# Shaping an antibody Fv against UPF0102 protein CL565_03180

Target, the bacterial UPF0102 protein CL565_03180: MRKSSYRTGLLAEAFAKWFLRAKGYRILAQRYKVRGGEIDIVASRGKVLAFVEVKARASKELAAYAITEKGKKRMTTAVKTWLMKHPEEARKVIRYDAMLIKLPFFIKHLDNAWMD

Starting Fv, numbered sequentially along each chain (residues without VH or VL are the target's): VH: EVQLQESGPSLVKPSQTLSLTCSVTGDSIIYIFWSWIRKFPGNKLEYMGYINDDGRTVYHPSLKSRISITRDTSKNQYYLQLNSVTTEDTATYYCASFTLTVWGAGTTVTVSS VL: DIVLTQSPATLSVTPGDSVSLSCRASQSVGPPLHWYQQKSHESPRLLIKYASFRASGIPSRFSGSGSGTDFTLSINSVETEDFGMYFCQQMEQTLLTFGGGTKLEIK

Computed backbone of the complex, before any changes:
Amino acid sequence: MRKSSYRTGLLAEAFAKWFLRAKGYRILAQRYKVRGGEIDIVASRGKVLAFVEVKARASKELAAYAITEKGKKRMTTAVKTWLMKHPEEARKVIRYDAMLIKLPFFIKHLDNAWMD
Amino acid sequence: EVQLQESGPSLVKPSQTLSLTCSVTGDSIIYIFWSWIRKFPGNKLEYMGYINDDGRTVYHPSLKSRISITRDTSKNQYYLQLNSVTTEDTATYYCASFTLTVWGAGTTVTVSS
Amino acid sequence: DIVLTQSPATLSVTPGDSVSLSCRASQSVGPPLHWYQQKSHESPRLLIKYASFRASGIPSRFSGSGSGTDFTLSINSVETEDFGMYFCQQMEQTLLTFGGGTKLEIK
Repeated sequence: MRKSSYRTGLLAEAFAKWFLRAKGYRILAQRYKVRGGEIDIVASRGKVLAFVEVKARASKELAAYAITEKGKKRMTTAVKTWLMKHPEEARKVIRYDAMLIKLPFFIKHLDNAWMD
Repeated sequence: EVQLQESGPSLVKPSQTLSLTCSVTGDSIIYIFWSWIRKFPGNKLEYMGYINDDGRTVYHPSLKSRISITRDTSKNQYYLQLNSVTTEDTATYYCASFTLTVWGAGTTVTVSS
Repeated sequence: DIVLTQSPATLSVTPGDSVSLSCRASQSVGPPLHWYQQKSHESPRLLIKYASFRASGIPSRFSGSGSGTDFTLSINSVETEDFGMYFCQQMEQTLLTFGGGTKLEIK
């Protein structure tokens, strides 16, 4: 049985990581999971600490990106845990980003896709 | 649809500076990174470098001392300068999107006395 | 830097033959290894993305496989339109590199 959505998610995250590194970000964590939460990518550039959600899309069309309240709760849960374990990063400007990806190489990086 | 077109001289003398322009047209939200690639006689491809969204550049180590990639976003153009050229810089030069999915037609530059 | 070594340098075949092209990396690369085709007087065209996925519009006779350091592009039943250059390209590092290429030519 093929797990194409799992493979698509892995490929989208690999592309997102490459794109962020090409932008000058340092990748601090990938696929960070805790009980009740997850973060796809944690990255920093200068004074910015970005918590990034990667969304694989079927088309280049930017459908309205909207995070659900459940999604916000899951992200926030993981972010709190990550920041507790990395106090040296907590002074940075925290940003919640989304990266919309249509494989193989379409990407839209939305800075401040939502606020907590 | 995004299109890329190289322009510049076809002949450059040794020790001079090679200067090329890439003109970008069309609608694309992905082209914050701009790349230069060249193909040598014998069909070897070399990724020369790129310029990212905040103007940072990454260059091939063998070219670092003599390459410059710059841009003018108001003209939707980016540029290659290669200083102190030799006959070994004779190649077809391509501009391309950062993901190498859209390429220009290429421009052949000969370095010769 | 990651060096990609392609073999053979030239592959002479008759239409209808099946062939395999090799790409070997000097160090492990992840899924971002891609294959490009360049025909005479054309710009390179993406064939295989992420080692094994065909790009849009690419015929099913093209397939890719491999991981780590060893990658293969396979062409089942070569057609006359397939002759040209084939390059592998890594996207593991931000400075991209290409293999030296394999020329597929008519016997």

Every binding verdict here, like every structure, comes from computation rather than measurement.

## The helix around Trp18 and Ala22

Round 1. Is VH Ile32→Val + VH Phe33→Trp + VH Phe98→Leu predicted to bind better than the starting design, our first parent? In order, the old residues graze Lys23, pack on Ala22 and Lys23, and rest on Trp18.

Prediction: No, comparable, so the parent stays. VH Trp33 also reaches Trp18 and Phe19, and VH Leu98 keeps Trp18. VL Tyr50 loses its hydrogen bond to the Pro104 backbone, perhaps offsetting those gains.

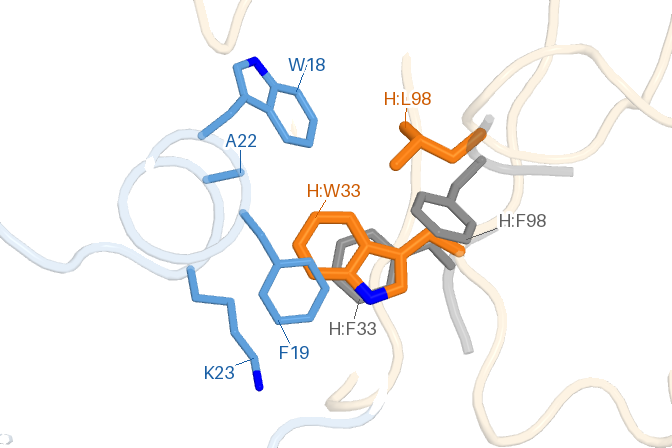
VH Phe33→Trp + VH Phe98→Leu overlaid by Trp18, Phe19, Ala22 and Lys23, with old side chains gray, new ones orange and target residues blue. In every panel, a dashed line is a polar contact in that particular model; the description keeps to bonds found in a majority of the models.

Round 2. How does VH Ile32→Val + VL Leu96→Pro compare with the parent in predicted affinity? The isoleucine skims Lys23, while the CDR3 leucine packs on Trp18.

Prediction: It falls short, with no reliable pose. The valine was tolerated in round 1, so suspicion falls on proline, which shortens the side chain and constrains the loop.

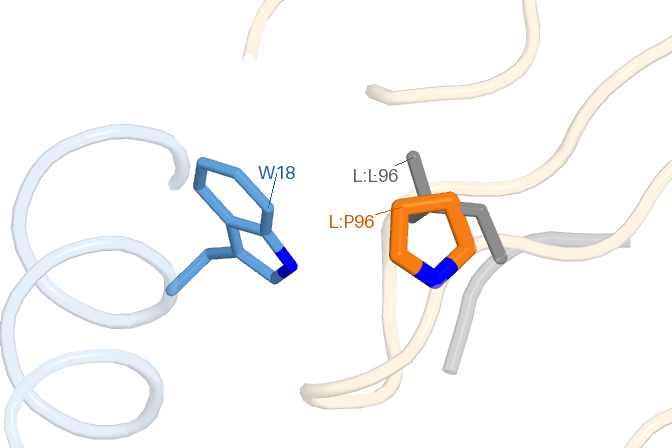
VL Leu96→Pro beside Trp18.

Round 3. Would VH Tyr31→Asn + VL Thr94→Val be expected to hurt the binder's grip? The tyrosine has no steady contact, and the threonine lies against Arg21 and Ala22.

Prediction: No, it would improve it, and this becomes the parent. The contacts are unchanged and don't explain the gain. Valine, with a methyl replacing threonine's hydroxyl, may better suit Ala22 and the hydrocarbon stem of Arg21.

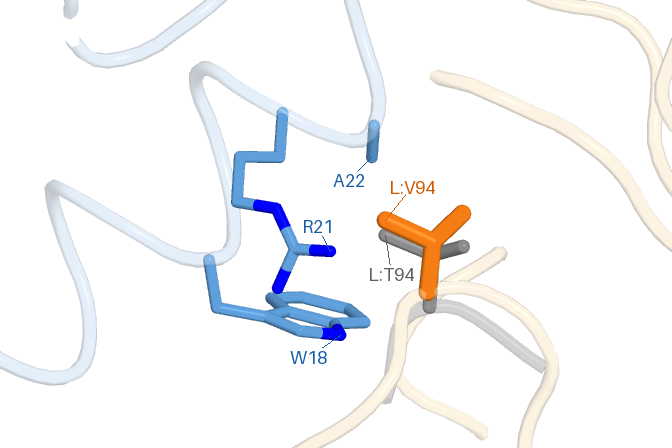
VL Thr94→Val beside Trp18, Arg21 and Ala22.

## The CDR2 loops and their neighbors

Round 4. Is VH Arg56→Ser + VL Tyr50→Ser predicted to bind worse than the parent? The arginine brushes Lys23, Gly24 and Arg45. The tyrosine packs on Leu103 and Pro104 and hydrogen-bonds to the latter's backbone.

Prediction: Yes, far worse, and the pose is uncertain. Serine probably cannot fill the space left by the aromatic ring.

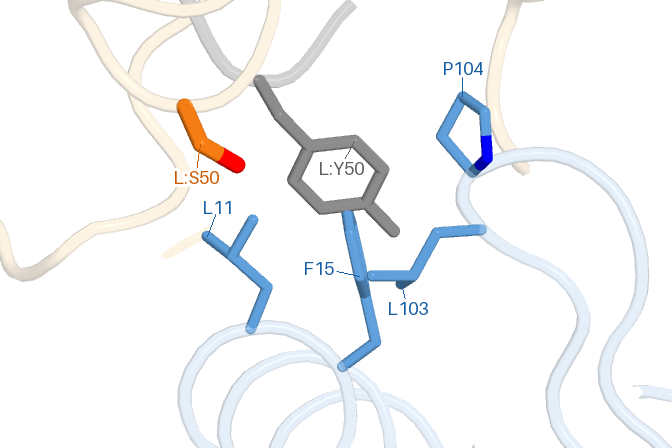
VL Tyr50→Ser beside Leu11, Phe15, Leu103 and Pro104.

Round 5. Is VH Phe33→Gln + VH Asp53→Gln predicted to be the better binder? The phenylalanine covers Ala22 and Lys23, and the aspartate just reaches Lys23.

Prediction: No, worse, without a dependable pose. Losing a nonpolar ring or losing a negative charge near lysine could each be responsible.

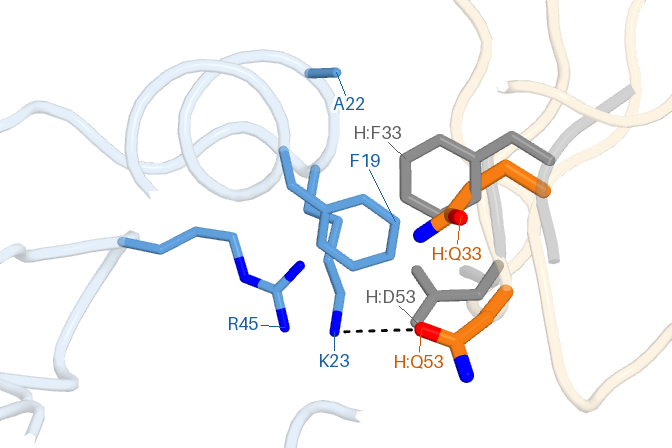
VH Phe33→Gln + VH Asp53→Gln near Phe19, Ala22, Lys23 and Arg45.

Round 6. Where does VH Phe33→Val + VH Thr99→Arg stand against the parent in predicted affinity? The ring lies on Ala22 and Lys23, and the CDR3 threonine on Phe15 and Trp18.

Prediction: It falls far short, and no convincing pose emerges. Valine offers less surface, while arginine likely forces bulk and charge into an aromatic patch.

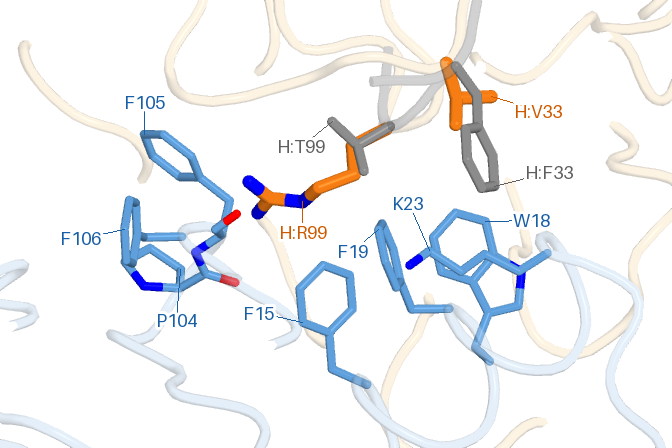
VH Thr99→Arg + VH Phe33→Val laid onto the parent's pose, near Phe15, Trp18, Lys23 and Phe105.

Round 7. Would VH Asn52→Leu + VH Arg56→His + VL Tyr50→Val weaken the modelled grip? The two VH residues lightly touch the Lys23 region, and the tyrosine holds Leu103 and Pro104.

Prediction: Yes, severely, leaving no trustworthy pose. Valine's nonpolar surface may be no substitute for the ring, although both VL Tyr50 variants also remove VH Arg56.

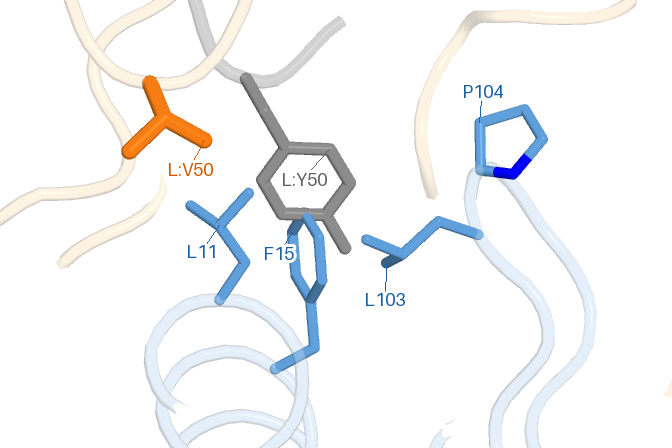
VL Tyr50→Val beside Leu11, Phe15, Leu103 and Pro104.

Round 8. Is VH Asn52→Asp + VL Met91→Pro expected to bind worse? The asparagine grazes Ala22 and Lys23, and the methionine packs on Phe15 and Trp18.

Prediction: Yes, much worse, with the pose in doubt. Aspartate should suit a nearby lysine, so the likelier cost is losing methionine's reach to both rings.

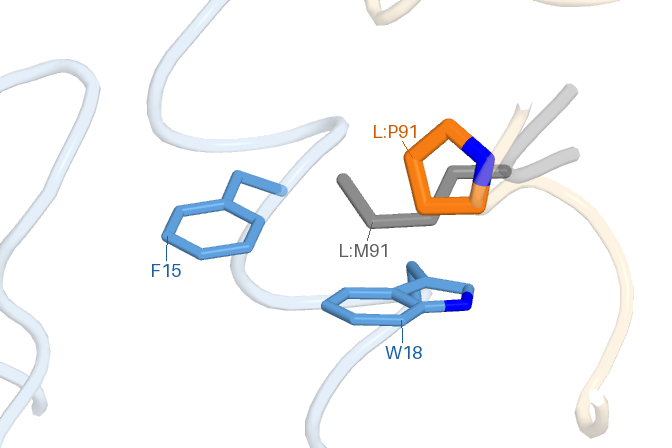
VL Met91→Pro beside Phe15 and Trp18.

## The CDR3 loops, from Phe105 to Trp18

Round 9. Is VH Thr101→Met + VL Pro32→Ser predicted to be the better binder? The threonine rests on Phe105, while the proline makes no lasting contact.

Prediction: Yes, better, making this the new parent. Methionine keeps Phe105, and its flexible, nonpolar chain may fit the ring better. Serine grazes Ala14. VH CDR1 also gains Phe19, Phe106 and Lys108 as VH CDR3 sheds some contacts, so neither swap earns sole credit.

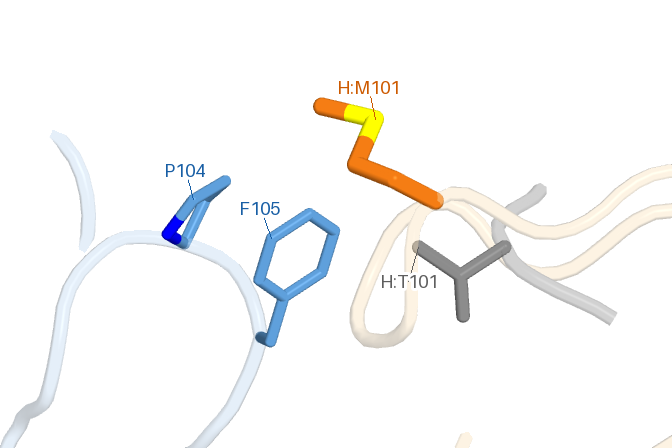
VH Thr101→Met beside Pro104 and Phe105.

Round 10. How does VH Val58→Arg + VL Met91→Val + VL Gln93→Ser compare in predicted affinity? The valine has no steady partner, the methionine spans Phe15 and Trp18, and the glutamine's backbone hydrogen-bonds to Trp18.

Prediction: It falls well below the parent. Arginine finds no partner and serine preserves the backbone bond. VL Val91 loses Phe15 and hardly reaches Trp18, suggesting that length matters here.

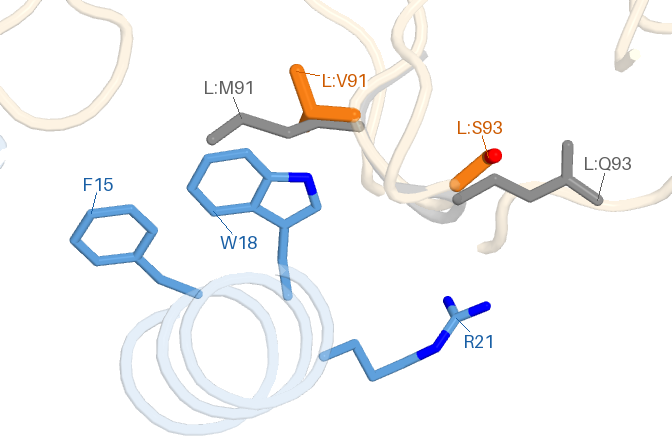
VL Met91→Val + VL Gln93→Ser near Phe15, Trp18 and Arg21.

Round 11. Would VH Thr99→Ala + VH Leu100→Ser + VL Leu96→Ala be expected to hurt binding? The threonine contacts Trp18 and Phe19, the VH leucine skims Phe105, and the VL leucine packs on Trp18.

Prediction: Yes, greatly. Only VH Ala99 still touches the target, at Trp18, and VH CDR1 loses its recent gains. Shrinking all three probably leaves the aromatic patch underpacked.

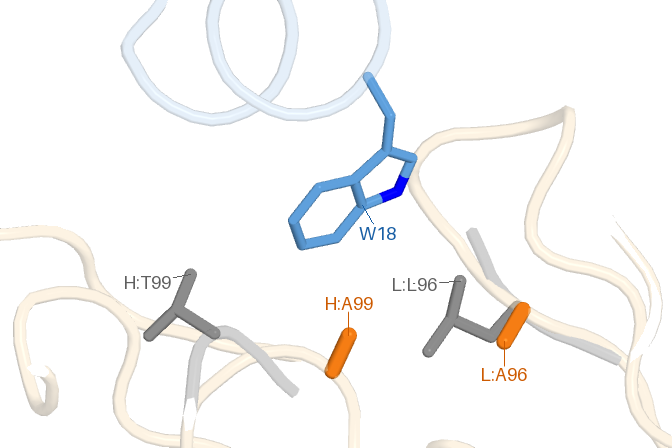
VH Thr99→Ala + VL Leu96→Ala overlaid beside Trp18.

Round 12. Is VH Leu100→Ser + VL Val94→Thr predicted to bind worse than the parent? The leucine brushes Phe105, and the valine sits on Arg21 and Ala22.

Prediction: Yes, far worse. Threonine keeps both partners but restores the hydroxyl. Serine leaves Phe105, and the same VH CDR1 contacts vanish as in round 11, so the leucine may support the loops' shape.

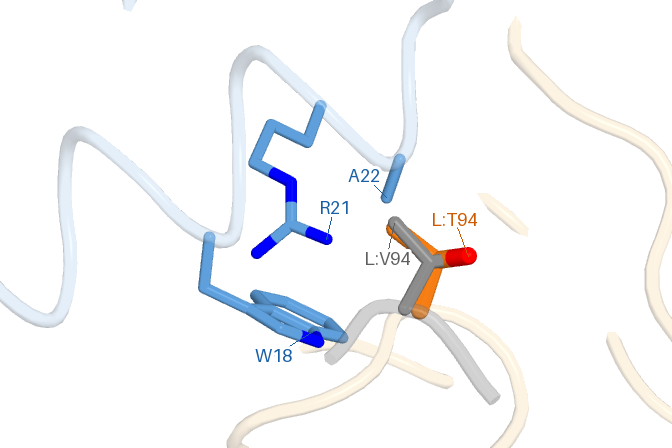
VL Val94→Thr beside Trp18, Arg21 and Ala22.

Round 13. Is VL Ser32→Asp + VL Met91→Val the better binder in prediction? The serine just meets Ala14, and the methionine lies across Phe15 and Trp18.

Prediction: No, much worse. Aspartate forms a salt bridge with Lys17, but valine again loses Phe15 and most of its Trp18 contact. The charge pair apparently cannot repay that packing.

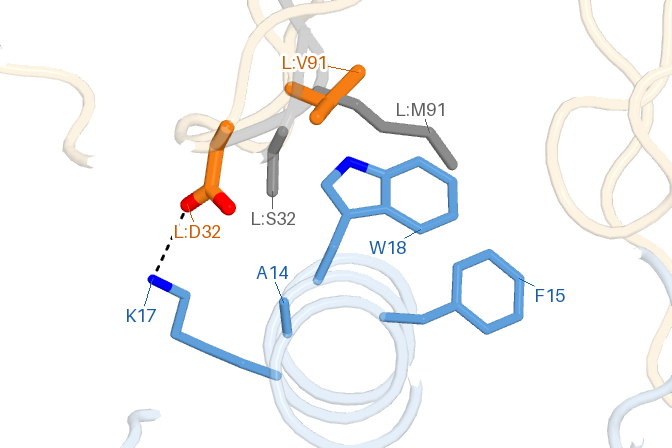
VL Met91→Val + VL Ser32→Asp near Ala14, Phe15, Lys17 and Trp18.

## The helix from Arg7 to Lys23, and the rim

Round 14. How does VL Phe53→Leu + VL Glu92→Gly + VL Val94→Leu compare in predicted affinity? The phenylalanine packs on Leu11 and the valine on Arg21 and Ala22. The glutamate pairs with Lys17, and its backbone hydrogen-bonds to Arg21.

Prediction: It falls short of the parent. Both leucines keep their predecessors' partners, but glycine loses both polar links, the most plausible cost.

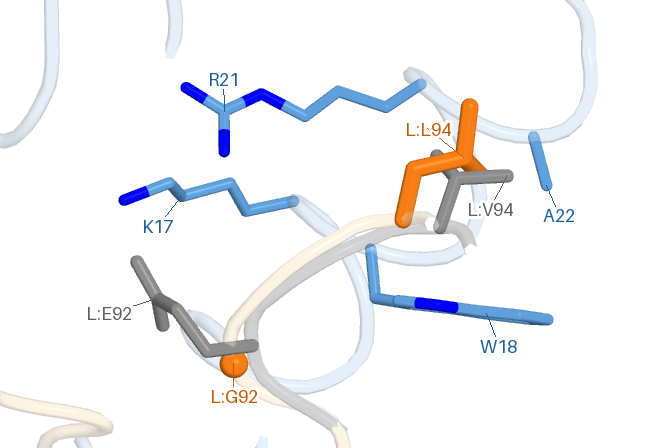
VL Val94→Leu + VL Glu92→Gly near Lys17, Trp18, Arg21 and Ala22.

Round 15. Would VH Asn52→Asp + VL Pro31→Ile + VL His34→Met loosen the modelled grip? The asparagine grazes Ala22 and Lys23, the proline packs on Leu11, and the histidine has no steady contact.

Prediction: No, it would improve it, and this becomes the parent. VH Asp52, VH Asp53 and VH Asp54 all form salt bridges with Lys23. Isoleucine packs on Leu10 and Ala14, while methionine finds no partner. Charge pairing and packing may both help, and round 8's loss now points more firmly to its proline.

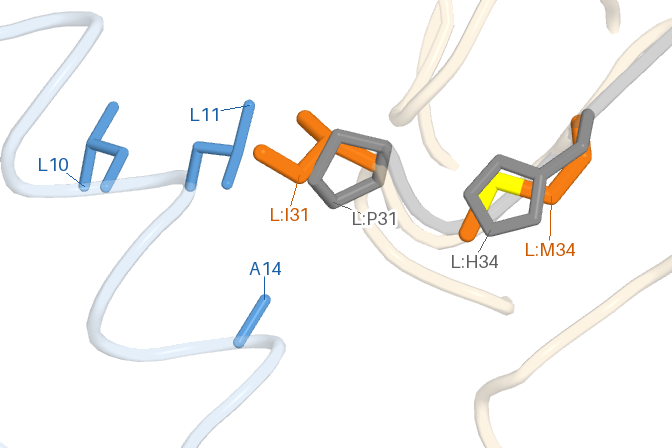
VL Pro31→Ile + VL His34→Met near Leu10, Leu11 and Ala14.

Round 16. Is VH Tyr50→Arg + VH Leu100→Ile + VL Phe53→Tyr predicted to bind worse? The tyrosine packs on Ala22 and hydrogen-bonds to its backbone. The leucine skims Phe105, and the phenylalanine covers Arg7, Thr8 and Leu11.

Prediction: Yes, far worse. Arginine keeps the bond but not the packing, isoleucine still skims Phe105, and VL Tyr53 retains only Leu11. Thinner packing and added positive charge near Arg21 and Lys23 may both contribute.

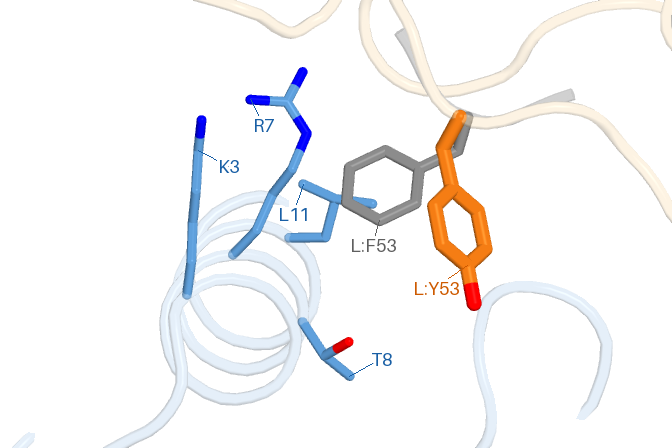
VL Phe53→Tyr beside Lys3, Arg7, Thr8 and Leu11.

Round 17. Is VH Thr99→Ala + VL Leu96→Pro predicted to be the better binder? The threonine contacts Phe15 and Phe19, and the leucine Trp18.

Prediction: No, far worse. Alanine keeps only Phe15, proline leaves Trp18, and the VL Gln93 backbone bond to Trp18 disappears. Smaller side chains again seem to leave these rings poorly covered.

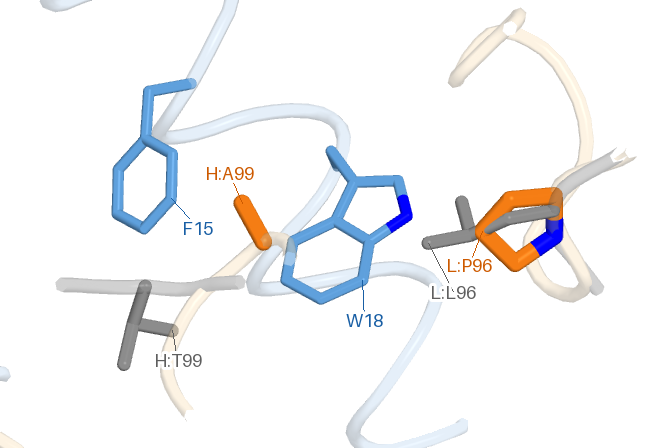
VH Thr99→Ala + VL Leu96→Pro overlaid beside Phe15 and Trp18.

Round 18. How does VH Ile30→Thr + VH Ile32→Ser compare in predicted affinity? The first isoleucine brushes Ile107, and the second has no lasting contact.

Prediction: It matches the parent closely, and the parent stays. Neither new residue steadily touches the target, so these rim positions probably tolerate polar groups.

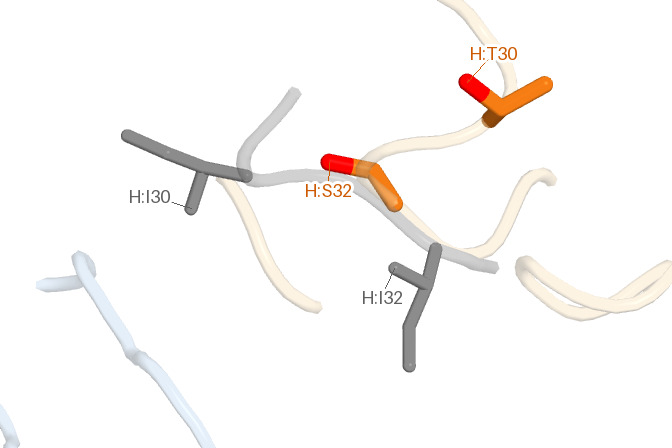
VH Ile30→Thr + VH Ile32→Ser overlaid, with no target residue close enough to draw.

## What the target wants

The best design carries the swaps from rounds 3, 9 and 15. It is predicted to bind far better than the start, with moderate confidence in its modelled interface.

Final Fv: VH: EVQLQESGPSLVKPSQTLSLTCSVTGDSIINIFWSWIRKFPGNKLEYMGYIDDDGRTVYHPSLKSRISITRDTSKNQYYLQLNSVTTEDTATYYCASFTLMVWGAGTTVTVSS VL: DIVLTQSPATLSVTPGDSVSLSCRASQSVGISLMWYQQKSHESPRLLIKYASFRASGIPSRFSGSGSGTDFTLSINSVETEDFGMYFCQQMEQVLLTFGGGTKLEIK

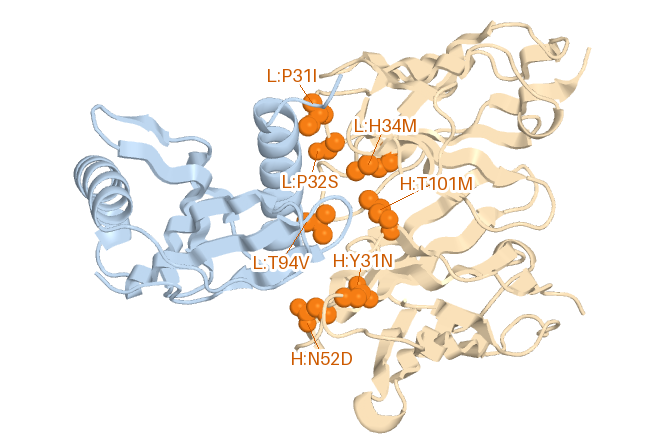
The final complex, with the target pale blue, the binder pale orange and side chains that differ from the start as orange spheres.

Since swaps always came in groups, single-position lessons are inferences. The predictions favor close packing on the helix's Phe15, Trp18 and Phe19, with a long nonpolar side chain at VL Met91, leucine at VL 96 and threonine at VH 99. They favor aromatic rings at VH Phe33 and VH Tyr50 over Ala22, and at VL Tyr50 and VL Phe53 over Leu11. Branched nonpolar residues suit VL Ile31, on Leu10 and Ala14, and VL Val94, on Arg21 and Ala22.

Around this core, they favor acids facing the target's lysines: VH Asp52, VH Asp53 and VH Asp54 at Lys23, and VL Glu92 at Lys17. VH Leu100 seems worth keeping despite its light contact, whereas VH 30 and VH 32 appear forgiving.

The predictions argue against proline or shorter side chains at VL 91 and VL 96, stripping away the aromatic rings, placing arginine at VH 50 or VH 99, and trading core packing for a salt bridge.